The site on this acetyltransferase from Roseiconus lacunae (the sequence may be just one domain) posed an awkward chemical problem. It was mostly loop, with hydrophobic side chains scattered among aspartates, amides and exposed backbone groups. A binder had to cover the greasy spots without leaving the polar ones buried and unpaired.

Target: MQHNPCSIIGAGGHGKVIAQLLRDLRIPIAGIFDDCQQLWGKSVLGVPITGPPSSIPDGAPAIIAIGDNRQRQTLAATLALDWQTLIHPTAYVADTVQIGNGTVVLPHAAIQVDARLGSHVIVNTSSTIEHDCSIGDFAHLAPRSVLAGTVELGDGVLMGTGASTVVGIKIGDWSVIGAGATVVNQLPPGITASGVPARCHPPL

Starting binder, a 69-residue minibinder: SPLPGETKTERVGNRAQERNRKALEEFRARNPDRKGGPMTPADDAELLALAEKYDLTKATYESIAARLE

At the start, binder helix 1 lay against target I87, V93, D95 and I99, while helix 3 ran from target F138 and S119 to A80 and D82. All structures and binding changes here came from a computational model, and none was observed experimentally. Each mutant was made from, and compared with, the best design up to then, the parent sequence.

## Mutant 1: A66R

For A66R, the predicted result was a gain over the parent sequence. The alanine, in binder helix 3, had only rested against target A80. Arginine kept that contact and added a hydrogen bond to the backbone of target A77, probably because its long side chain could carry a donor to an exposed carbonyl. R66 was carried forward.

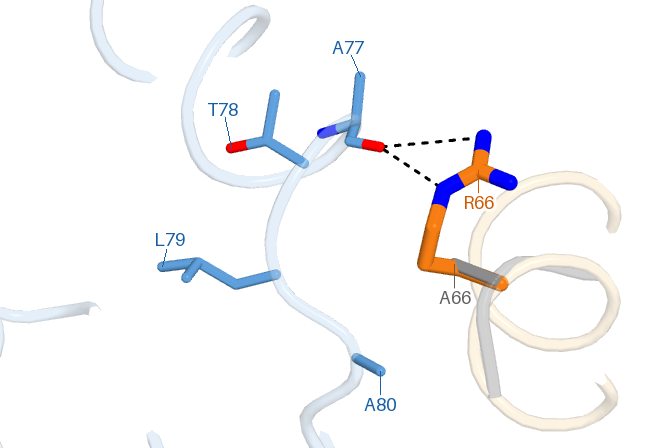
Binder mutation A66R near target A77 and A80, with the old side chain gray, the new one orange and target residues blue. In every panel, a dashed line is a polar contact in that particular model; some don't hold up in repeat predictions, and the text doesn't count them.

## Mutant 2: V12N

The predicted binding call for V12N was a large loss. In helix 1, the valine had sat against target I87, V93, D95 and I99, and with asparagine the binder could not be placed reliably. A small amide was presumably a poor cover for this largely hydrophobic patch.

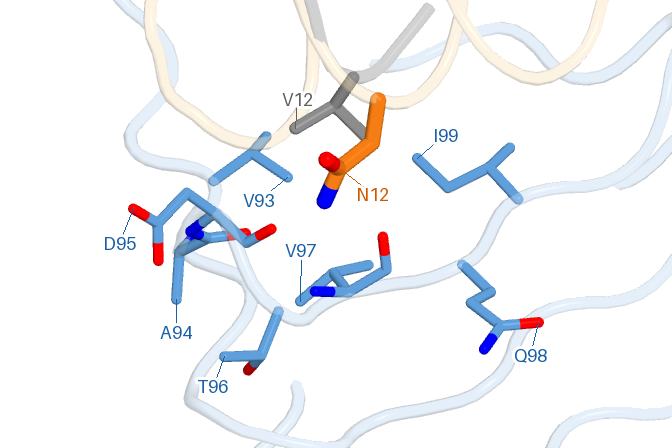
V12N laid onto the parent's pose, near target V93, D95 and I99.

## Mutant 3: T9S

The computed verdict on T9S was essentially unchanged binding. This helix 1 threonine had touched target I87 and V93, whereas serine reached only I87. The missing methyl group apparently mattered little, and the parent sequence stayed.

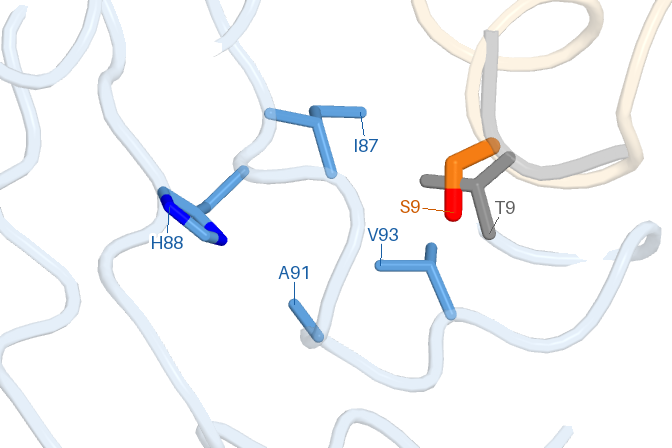
T9S beside target I87 and V93.

## Mutant 4: Q17R

The Q17R change hurt predicted binding badly. The helix 1 glutamine had leaned on target Q84 and hydrogen-bonded to N101 and the T85 backbone, while arginine bonded only to Q84. Binder K8 gained bonds to the target backbone, but V12 lost target V93 and R15 lost target D95. In this background, the longer side chain seemed to unsettle the helix.

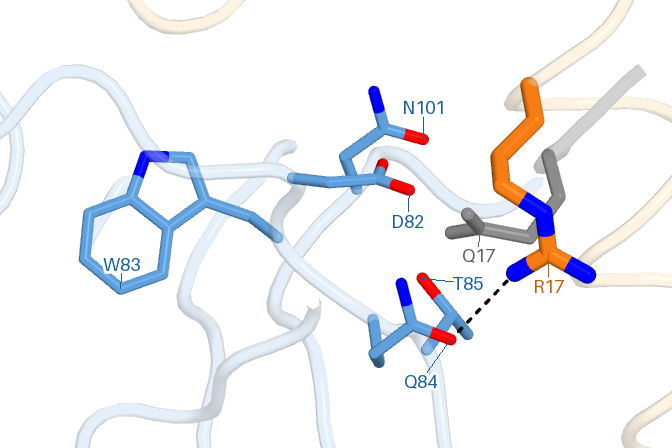
Q17R among target Q84, T85 and N101.

## Mutant 5: T60E

Modelled binding of T60E came out ahead of the parent sequence. In helix 3, glutamate gave up threonine's hydrogen bond to target S119, lay against G100 and N101, and bonded to the N101 backbone. A carboxylate suits an exposed backbone NH, which may explain the gain, though binder R19, N20 and D55 also picked up contacts. E60 joined the parent sequence.

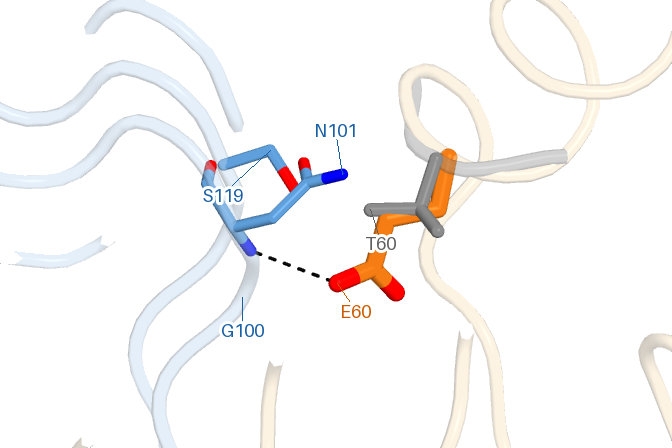
T60E with target G100, N101 and S119.

## Mutant 6: R67H

For R67H, the predicted call was a loss. Near the end of helix 3, arginine had lain against target A80 and formed a salt bridge with D82. Histidine, shorter and mostly uncharged, made no lasting contact. The missing ion pair was a plausible cause, although helix 1 contacts shifted too.

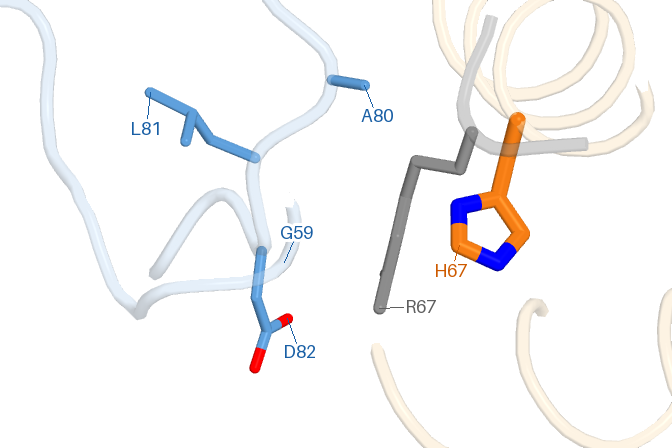
R67H near target A80 and D82.

## Mutant 7: A59D

The modelled verdict on A59D was sharply reduced binding. This helix 3 alanine had nestled against target D137 and F138, with its backbone hydrogen-bonded to D137. Aspartate touched S119 and F138 and bonded to H120 instead. Losing the D137 bond, along with the one from binder S63 to target W83, may have outweighed the new contacts.

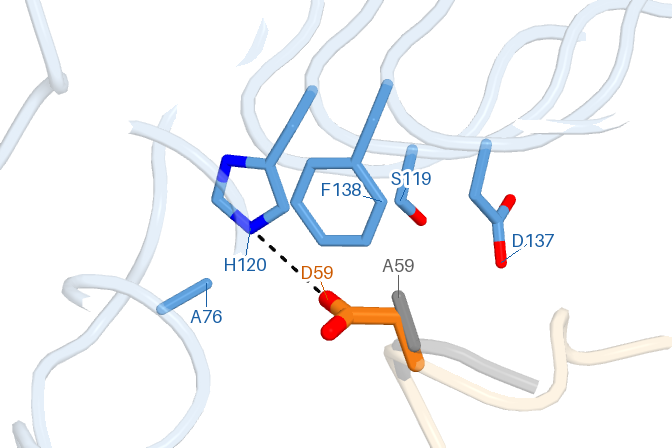
A59D among target S119, H120, D137 and F138.

## Mutant 8: R15K+D55E+R67K

Together, R15K+D55E+R67K hurt predicted binding. In helix 1, K15 lost arginine's hydrogen bonds to the backbone of target D95 and V97. In the binder loop, E55 only grazed target Q98, where aspartate had bonded to it and paired with R116. K67 lost the salt bridge to target D82. Every charge was conserved, suggesting that reach and geometry mattered, but no single mutation could be blamed.

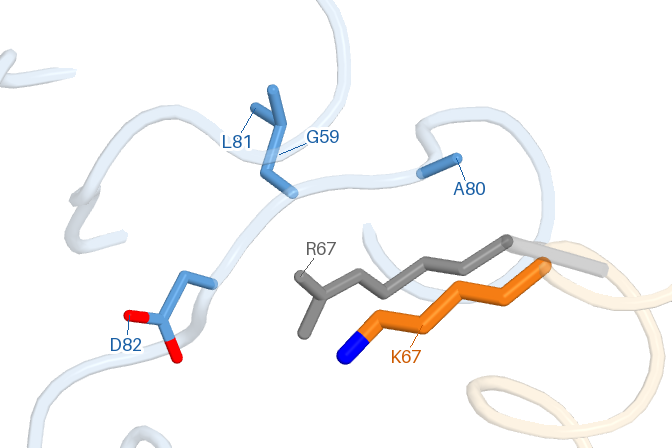
R67K near target A80, L81 and D82.

## Mutant 9: A16M+E60I+R67Y

The computed result for A16M+E60I+R67Y was a large loss, with no dependable placement of the binder. Methionine added bulk where helix 1 skimmed target T85 and N101, isoleucine could not repeat glutamate's bond to the N101 backbone, and tyrosine removed the charge facing D82. Any of these could have contributed.

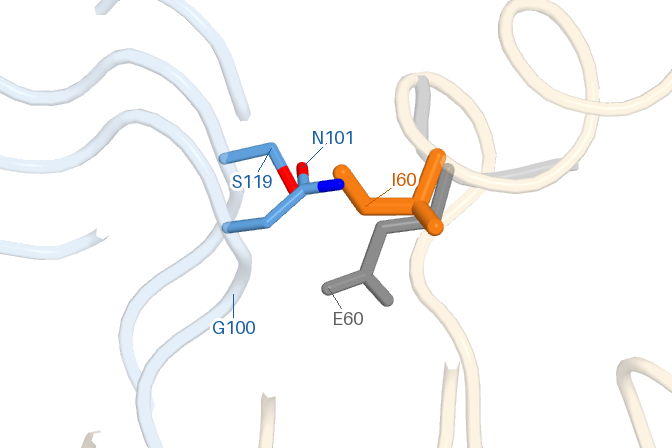
E60I laid onto the parent's pose, near target G100, N101 and S119.

## Mutant 10: G5S+K58M+R66K

The predicted call for G5S+K58M+R66K was a large loss, and the binding position was uncertain. Binder G5, in a loop, had been out of regular contact, and K58 in helix 3 had only brushed target D137. R66 had touched target A80 and bonded to the T78 backbone. Lysine was thus a natural suspect, but glycine's flexibility or the charge at 58 could also have mattered.

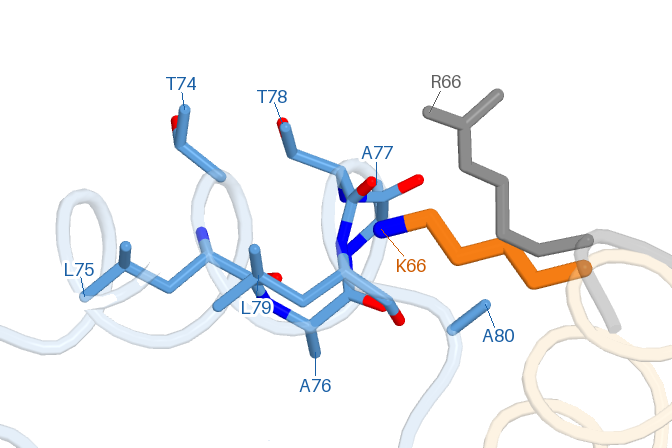
R66K laid onto the parent's pose, near target A77, T78 and A80.

## Mutant 11: V12Y+Q17R+D55G

The computed verdict on V12Y+Q17R+D55G was improved binding. Tyrosine covered target I87, V93 and I99 and hydrogen-bonded to the A94 backbone, pairing a hydrophobic ring with a polar tip. R17 only skimmed target D82 and Q84, which glutamine had engaged, and G55 gave up the links to Q98 and R116. Binder K8 gained contacts with target I87 and P89, while S63 lost W83.

Y12 looked like the best explanation, especially as Q17R alone had fared badly, but it was never tested separately. All three mutations were carried forward.

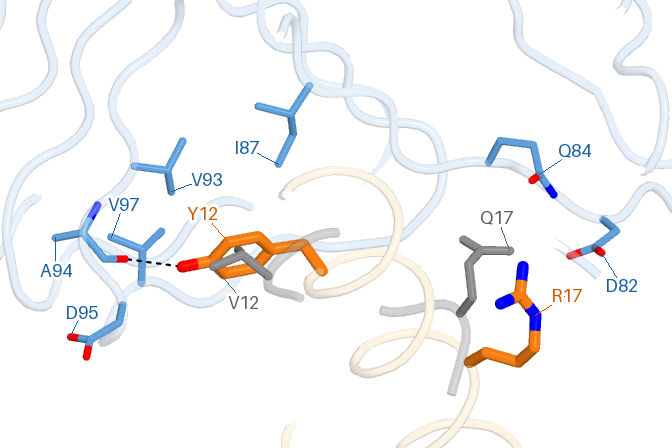
V12Y and Q17R with target D82, Q84, I87, V93 and A94.

## Mutant 12: A59D

On the new parent sequence, A59D was neutral for predicted binding and was not kept. Aspartate touched target S119, D137 and F138, and this time its backbone bond to D137 survived, although binder R66 lost its bond to target A76. The contrast with mutant 7 suggested that holding the backbone in place mattered more than the side chain.

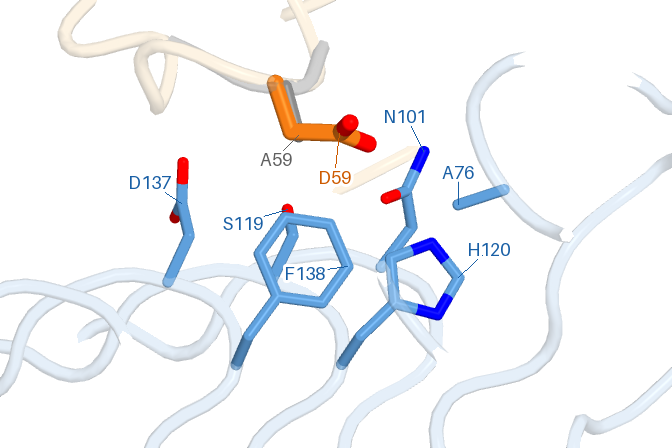
A59D beside target S119, D137 and F138.

## Mutant 13: A16Y

Modelled binding of A16Y fell far below that of the parent sequence. Both residues touched target N101, so the ring found no new partner. Binder Y12 and R15 traded their backbone bonds with target A94 and D95 for bonds to V97, and K8 no longer rested on P89. The bulk probably pushed helix 1 out of position.

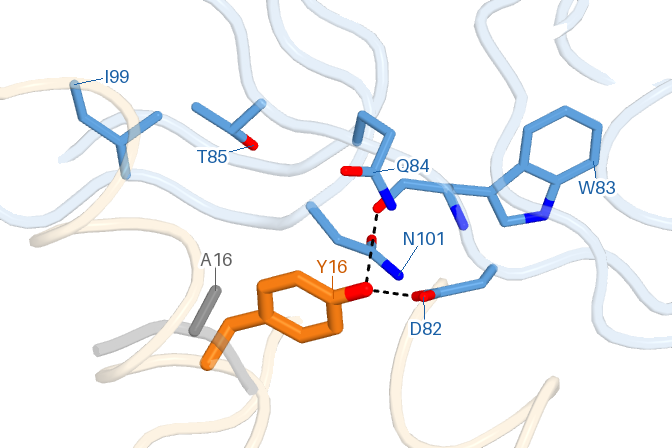
A16Y near target T85, I99 and N101.

## Mutant 14: L48E+A59D+S63Q

The predicted call for L48E+A59D+S63Q was no real change, so the parent sequence stayed. Position 48, in helix 2, made no regular target contact either way. D59 again kept its backbone bond to target D137, and Q63 in helix 3 came only loosely against A76 and W83. Binder R66 lost its bonds to target A76 and A77, and the contacts did not explain why this cost so little.

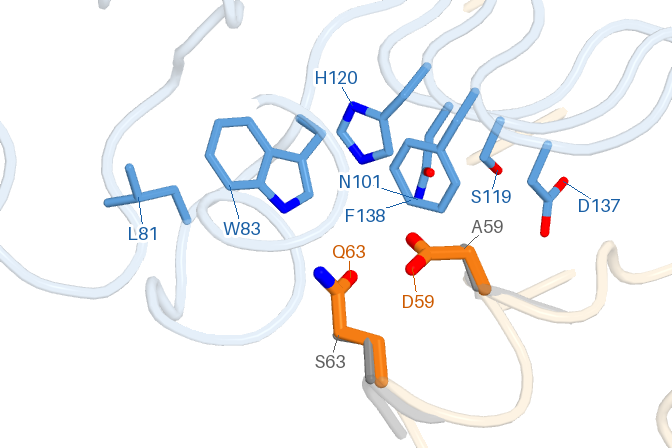
A59D and S63Q with target W83, S119, D137 and F138.

## Mutant 15: K58D+E60F+R66W

The modelled verdict on K58D+E60F+R66W was greatly reduced binding, with no trustworthy complex. D58 put a negative charge near target D137 and D155. The aromatic rings replaced side chains that had bonded to the target backbone, E60 at N101 and R66 at A76 and A77. Repulsion, crowding and lost bonds were all plausible causes.

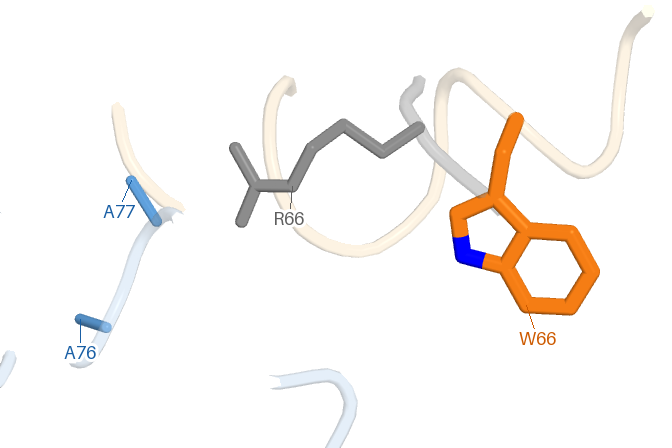
R66W beside target A76 and A77.

## What the predictions favored

The best design was mutant 11, carrying V12Y+Q17R+D55G+T60E+A66R. Its interface was modelled with confidence, and its predicted binding was far better than that of the start.

Final binder: SPLPGETKTERYGNRARERNRKALEEFRARNPDRKGGPMTPADDAELLALAEKYGLTKAEYESIARRLE

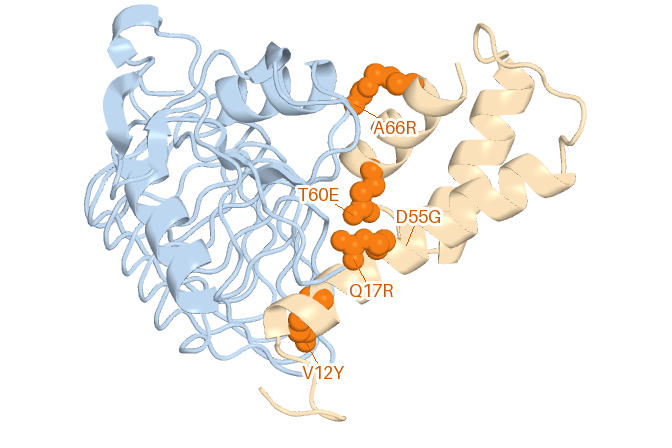
The final complex, with the target pale blue, the binder pale orange and side chains that differ from the start as orange spheres.

The predictions favored a hydrophobic side chain at binder position 12, covering target I87, V93 and I99, with tyrosine also able to reach the A94 backbone. Around it, they favored long polar side chains bonding to exposed target backbone: K8 to P89 and A91, R15 to D95, R19 to I99, E60 to N101 and R66 near A77. Of these, only E60 and R66 were shown to help as single mutations. Binder T57 held target S119, and position 59 fared best when its backbone bond to target D137 survived.

The model disfavored a small amide at 12, bulk at 16 and histidine in place of R67, although that arginine was not among the final contacts. Combinations that replaced E60 or R66 also fared poorly. Serine was tolerated at 9, while R17 and D59 depended on the surrounding sequence and would need rechecking in any new background.